Nanobody design against Streptomyces oceani MutT

Target, the DNA mismatch repair protein MutT: MVAAVIAHDTARRRVALVQRAHGARFAPGLWDLPGGKRESYESVAATAIRELREETGLLVDSGNLELAHVIHGARGVDAPTSYLTVVFATYDWSGELSNREPEKHAQARWMPTDALPPEFVPSTGGALRQHLRGQRPSFALRGWDAEA

Starting nanobody (both chains are numbered sequentially): QVQLVESGGGSVQAGGSLRLSCAASGNTDDFYIMGWFRQGPGKEREGVASINLKTGKTYYTDSVKGRFTISQDNAKNTIYLQMNSLKPEDTAMYFCAGIESLVPGQLDRQFYEYWGRGTQVTVSS

This is the structural model for those sequences.
């Protein structure tokens, strides 16, 4: 199970993004939402808060997380195994964005919501686009065809 | 909701030709990349050909280079796969697929967001 976060600065029309390292095993050099795998004994919301802080330095209270999207990716879509990704949104954080994991990420940046980079991890990119269109939280299956 | 619909599959003798079509309908947000994949009996789904819809640049797996041609018709939101000099090993279910972002592995199935149901191609010796 993976958690990801849309830190959305509506006043300045920007979102916090990370760029995967150019040597990454999966999706090298693609932009992504901050996030990562759930650790044992933590809730998925706790994962989101921890990963956001570890990767970007942004601090969010659990009461400021909203559900944005859930993705069930099939084996071989964005990863070698199937997994759930829970995408949260927040409009209220503290701290200053920085690249806190430079071996995992080439960059961490605020990006304009109207000029998102096209080189983007497809699953989280889809969730971000849905969120920016103001769509209600939904559940998506990715890579599950009619045979499944 | 985006739908990808393949057509043009069928049976053909070795050495023959077929032309597959894939029409995209529904949400009209631009695909950056569309492509064709195939899956033979008992095999993993593999990339065949892809096209960057913004630049027209194409990619092919080695086994089809010189025989297959991918093309686009932007006015119809459609891609084609012209398959010439068909061989029995080309027998497979052929799937249309699409990506709404730009990715480095344009024949890598892990990046494809949208999939059609497939069309069967059978090449008899």

All structures and binding effects here were computed and would need experiments to confirm them.

1. Asp29Trp + Leu102Glu changed CDR1 and CDR3 of the starting nanobody, which had no reliable pose and so no assignable contacts. The modelled result was probably a loss in affinity. The candidate also lacked a reliable pose, leaving the loss unexplained, and the starting sequence remained the working design.

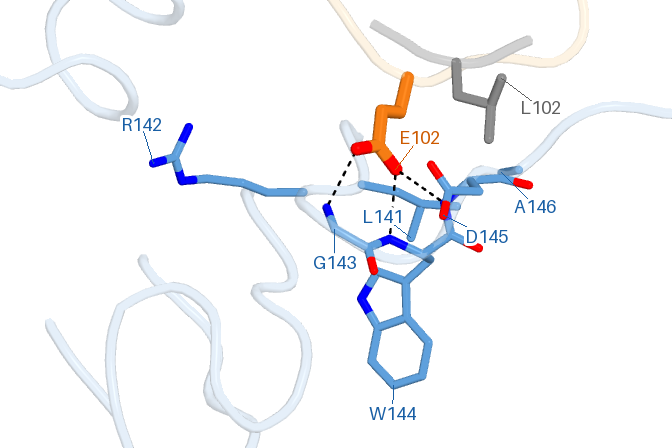
Leu102Glu near target residues Leu141 to Ala146, with the old side chain gray, the new one orange and the target's residues blue. Each close-up shows one of several predicted models, with close polar atoms joined by dashes; the text counts only contacts that most of the models share.

2. Tyr32Leu + Gln110Ile put aliphatic side chains at a CDR1 and a CDR3 position, neither with known partners. Predicted affinity stood below that of the working design. No dependable binding mode emerged to suggest why, and the pair was dropped.

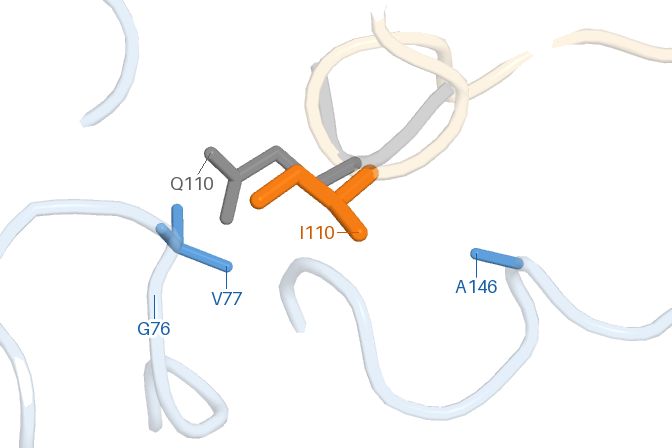
Gln110Ile near target Gly76, Val77 and Ala146.

3. Asp29Tyr + Leu102Val + Gln110Asn made a CDR1 acid aromatic and shortened two CDR3 side chains, all without established contacts. The modelled interaction was weakened. Placement on the target was still uncertain, and none of the mutations was kept.

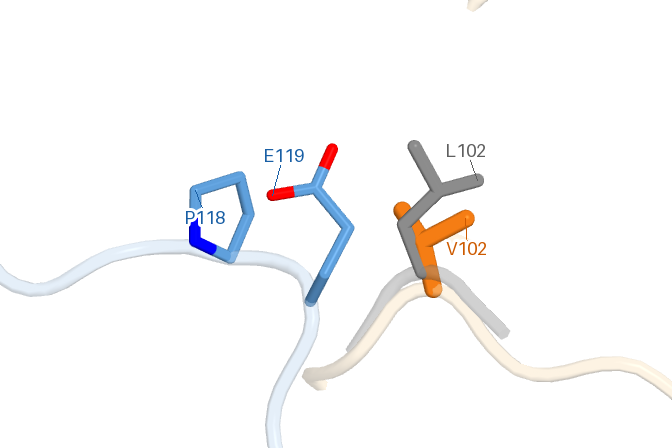
Leu102Val near target Pro118 and Glu119.

4. Ile99Val + Ser101Asp + Leu102Ile altered three closely spaced CDR3 residues whose partners were unknown. The candidate showed reduced predicted binding. It too had no trustworthy pose to interpret, so the working design was unchanged.

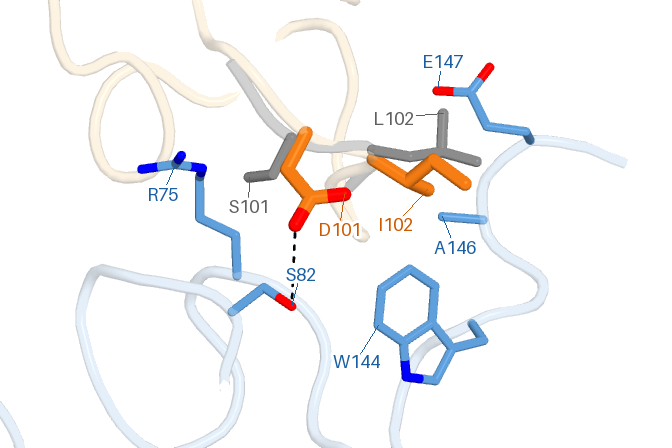
Leu102Ile and Ser101Asp with target Arg75, Trp144, Ala146 and Glu147.

5. Asp29Glu + Gln110Ile + Phe111Tyr lengthened the CDR1 acid and replaced two CDR3 neighbors, again with no prior contacts to go on. The set was expected to raise affinity, and it became the working design. A defined pose appeared, with binder Ile110 against target Phe26, Gly76 and Val77. Binder Tyr111 lay against target Phe26 and Ala27 and hydrogen-bonded to the Ala27 backbone, while Glu29 had no consistent partner. Covering this nonpolar loop surface plausibly anchored CDR3, although no single mutation could be credited, and Gln110Ile had also been part of unsuccessful candidate 2.

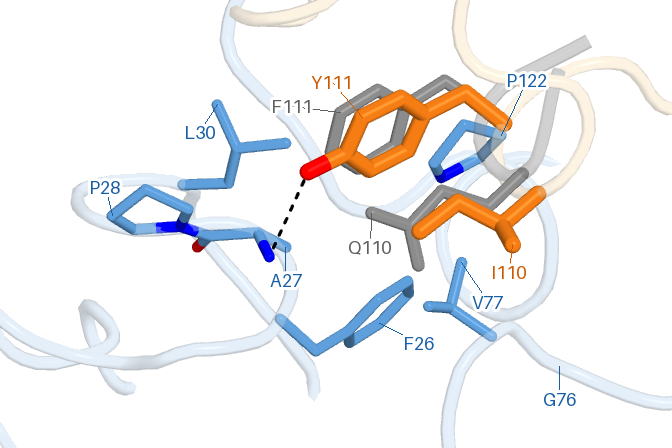
Gln110Ile and Phe111Tyr with target Phe26, Ala27, Gly76 and Val77.

6. Arg109Leu replaced a CDR3 arginine that only grazed target Arg75, Gly143 and Asp145. Taken on its own, it appeared to favor binding strongly in the model, and it was carried forward. Leu109 rested against target Arg75, and binder Glu113 gained a main-chain hydrogen bond with target Gly143. Leucine probably relieved repulsion between the two arginines while covering the aliphatic stem of Arg75. The gain came even though binder framework Arg45 now sat close to that same positive charge.

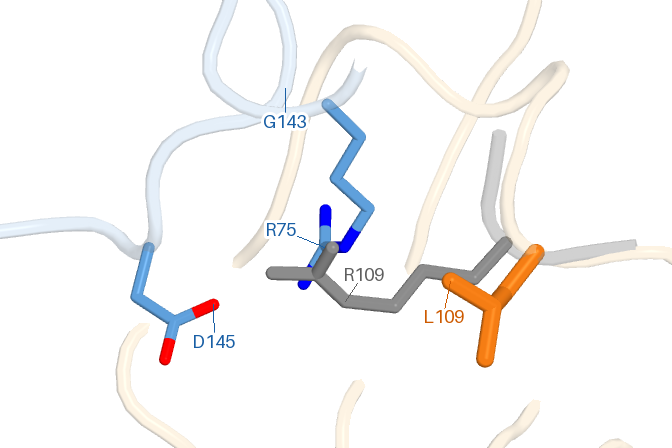
Arg109Leu with target Arg75, Gly143 and Asp145.

7. Thr55Asp + Glu113Gln added a charge in CDR2 and removed one in CDR3. Thr55 had no regular target contact. Glu113 touched target Pro122, Ser123 and Arg142, with a salt bridge to Arg142 and hydrogen bonds to the Ser123 and Gly143 backbones. The prediction was a probable gain in affinity, and both mutations entered the working design. Gln113 lost Ser123, kept Pro122 and Gly143, and traded the salt bridge for a hydrogen bond to Arg142. Asp55 found no steady partner. A neutral amide may be cheaper to bury here, but the contacts did not clearly explain the gain.

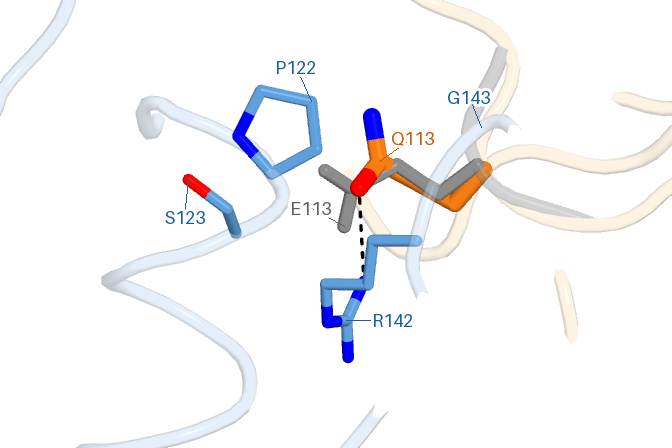
Glu113Gln with target Pro122, Ser123, Arg142 and Gly143.

8. Ile99Leu + Ser101Asn + Tyr111Trp changed three CDR3 contact residues. Ile99 touched target Pro122, Ser101 lay against Phe120 and bonded to its backbone, and Tyr111 held Phe26 and Ala27. Computed affinity stood far below that of the working design, and the set was discarded. The pose moved. Leu99 still met target Pro122, Asn101 bonded to Pro118 and Arg129 instead, and Trp111 reached Leu30, Pro122 and Arg142 but lacked the Ala27 hydrogen bond. Binder Glu29 lost the salt bridges it had by then formed with target Arg129 and Arg133, though binder Asp30 picked up Arg133. The larger side chains may have displaced the loop, with the new contacts failing to compensate.

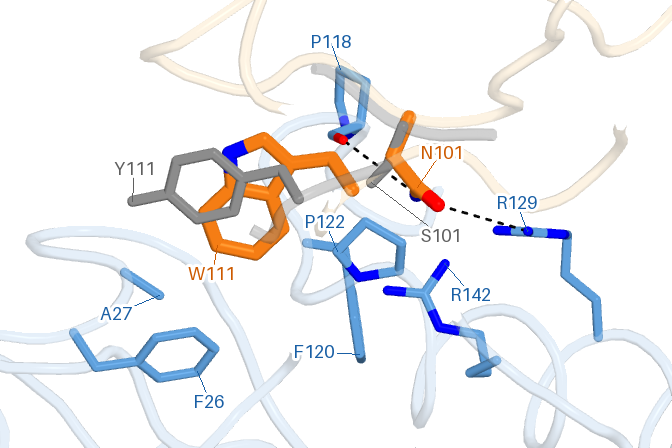
Tyr111Trp and Ser101Asn with target Phe26, Ala27, Pro118, Phe120 and Arg129.

9. Glu100Arg + Leu102Val + Ile110Leu also lay entirely in CDR3. Glu100 formed salt bridges with target Arg129 and Arg142, Leu102 touched Pro118 and Glu119 and shared a backbone hydrogen bond with Pro118, and Ile110 covered Phe26 and Val77. The modelled interaction was greatly weakened, and the candidate was set aside. No reliable pose remained. Placing a positive charge between two target arginines was the likeliest cause, though it was not tested alone.

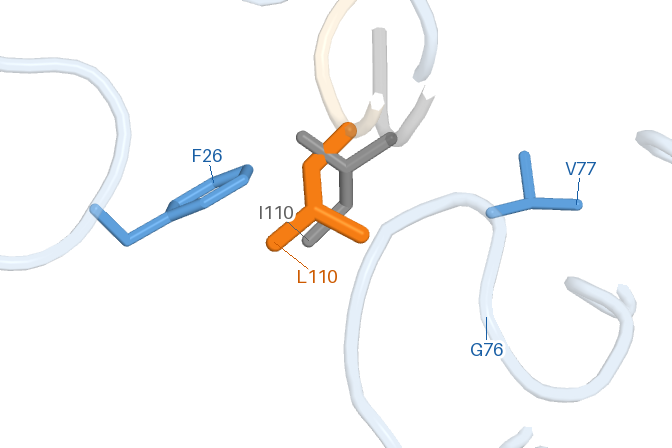
Ile110Leu with target Phe26, Gly76 and Val77.

10. Glu29Asp + Ile110Tyr + Gln113Met altered residues that contacted, respectively, target Arg129 and Arg133; Phe26 and Val77; and Pro122, Arg142 and Gly143. The candidate showed essentially unchanged predicted binding, so the working design stayed. Asp29 kept both salt bridges, and Tyr110 moved over to target Arg75. Met113 lost the hydrogen bond to Arg142 but retained the Gly143 backbone bond and added Ser123. Elsewhere, binder Glu100 lost its bridge to target Arg142, while binder Thr28 met Arg133 and binder Trp115 bonded to the Ala146 backbone. These gains and losses may have cancelled.

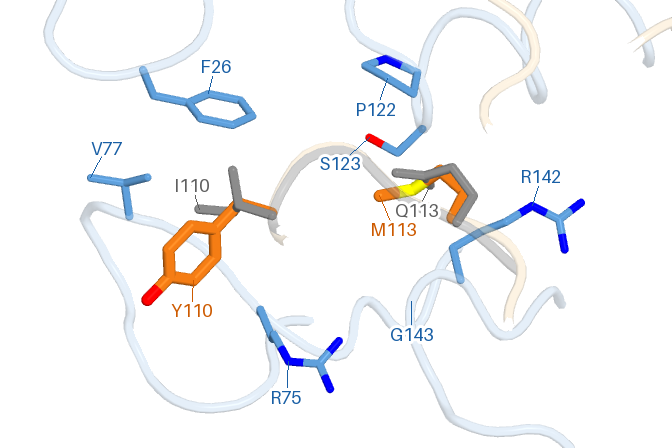
Gln113Met and Ile110Tyr with target Phe26, Arg75, Val77, Pro122 and Arg142.

11. Ile33Val + Ile110Phe trimmed a CDR1 residue with no steady target contact and enlarged the CDR3 residue on target Phe26 and Val77. The pair was expected to lower affinity and was not adopted. Phe110 kept Phe26 but exchanged Val77 for Arg75, and Val33 stayed off the interface. As with tyrosine, the ring may have fitted poorly beside Val77, although an indirect effect of Val33 could not be excluded.

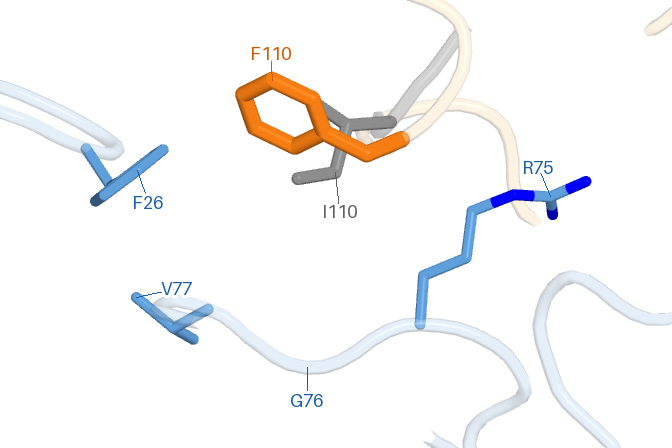
Ile110Phe with target Phe26, Arg75, Gly76 and Val77.

12. Thr28Glu + Pro104Ser + Tyr111Trp combined a CDR1 mutation with two in CDR3. Thr28 only brushed target Arg133, Pro104 sat on Pro28 and Leu30, and Tyr111 engaged Phe26 and Ala27. Together they appeared to disfavor binding heavily in the model and were rejected. The pose became uncertain. Losing the proline's rigidity or adding tryptophan's bulk could each have unsettled CDR3.

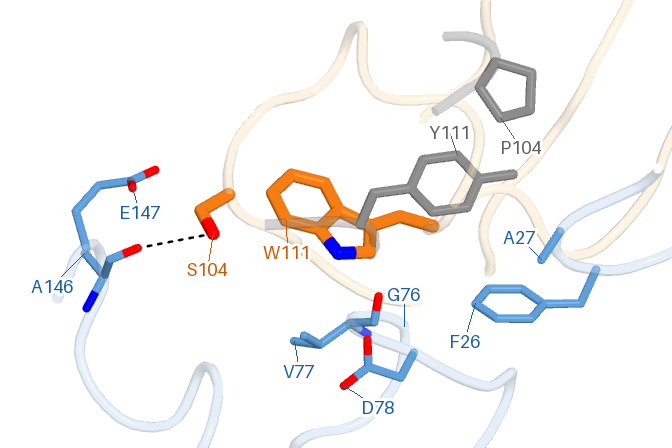
Tyr111Trp and Pro104Ser with target Phe26, Ala27, Gly76 and Val77.

13. Ser101Arg + Leu102Phe + Val103Ile enlarged three consecutive CDR3 residues, which lay on target Phe120, on Pro118 and Glu119, and on Pro122, respectively. The computed outcome was probably a large loss in affinity, and none was retained. The candidate had no dependable pose, perhaps because this stretch ran too close to the target's backbone to accept extra volume.

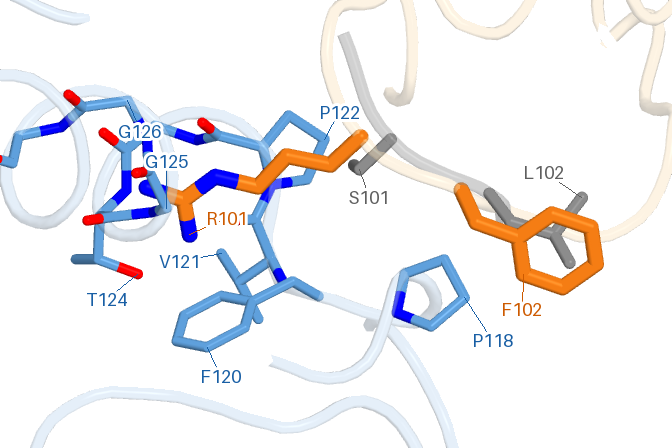
Ser101Arg and Leu102Phe with target Pro118, Phe120, Val121 and Pro122.

14. Pro104Met replaced the CDR3 proline resting on target Pro28 and Leu30. Predicted affinity stood far below that of the working design, which kept its proline. This one mutation was enough to erase the defined pose. Since methionine is also nonpolar, the proline's compact shape and backbone constraint probably mattered, consistent with the serine in candidate 12.

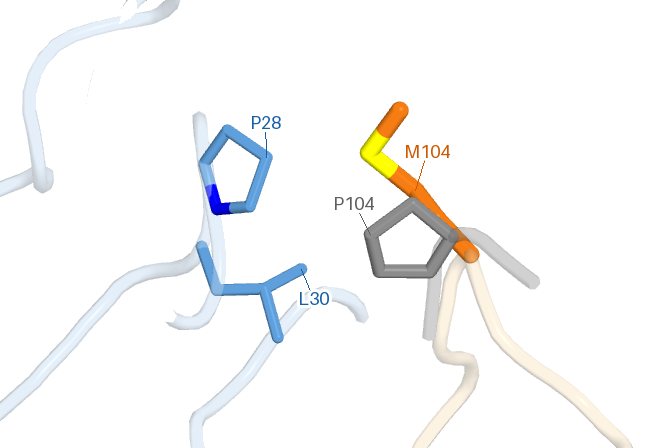
Pro104Met with target Pro28 and Leu30.

15. Thr28Val + Ser101Arg changed the CDR1 residue at the edge of target Arg133 and the CDR3 serine bonded to the Phe120 backbone. The modelled interaction was sharply weakened, and the pair was dropped. No convincing pose was found. Every replacement for Ser101 had been larger and had accompanied a predicted loss, suggesting a tight site, though none was tested alone.

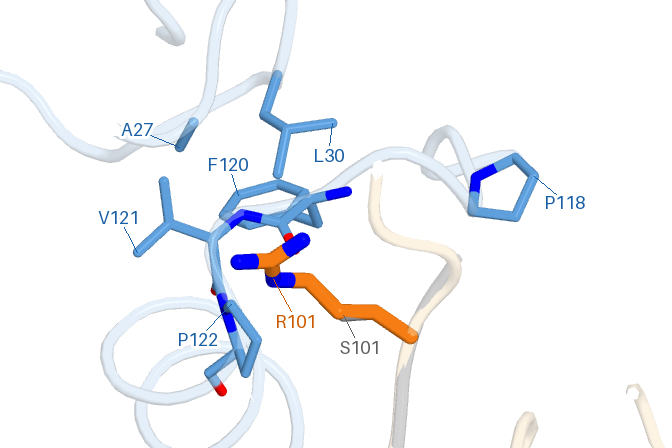
Ser101Arg with target Pro118, Phe120, Val121 and Pro122.

The best design overall was candidate 7, carrying Asp29Glu + Thr55Asp + Arg109Leu + Gln110Ile + Phe111Tyr + Glu113Gln. It had a confidently modelled interface and far better predicted binding than the start.

Final sequence: QVQLVESGGGSVQAGGSLRLSCAASGNTEDFYIMGWFRQGPGKEREGVASINLKDGKTYYTDSVKGRFTISQDNAKNTIYLQMNSLKPEDTAMYFCAGIESLVPGQLDLIYYQYWGRGTQVTVSS

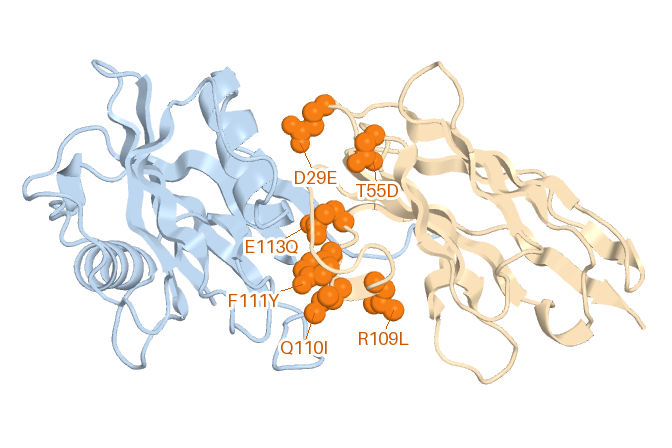
The final complex, with the target pale blue, the binder pale orange and the mutated side chains as orange spheres.

The predictions favored an interface carried mainly by CDR3. Its nonpolar side used Leu109 on target Arg75, branched Ile110 on Phe26 and Val77, Tyr111 on Phe26 and Ala27, and rigid Pro104 on Pro28 and Leu30. Binder Ile99, small polar Ser101, Leu102 and Val103 followed the target's Pro118 to Pro122 stretch. The target's Arg129, Arg133 and Arg142 suited acids at binder positions 29 and 100, with neutral Gln113 and Tyr114 also bonding to Arg142. Binder framework residues Arg45, Trp115 and Arg117 met the target's C-terminal tail.

The predictions argued most directly against arginine at binder position 109 and against replacing Pro104. Combined mutations also cautioned against a positive charge at 100, added bulk at 101 to 103, phenylalanine at 110 and tryptophan at 111.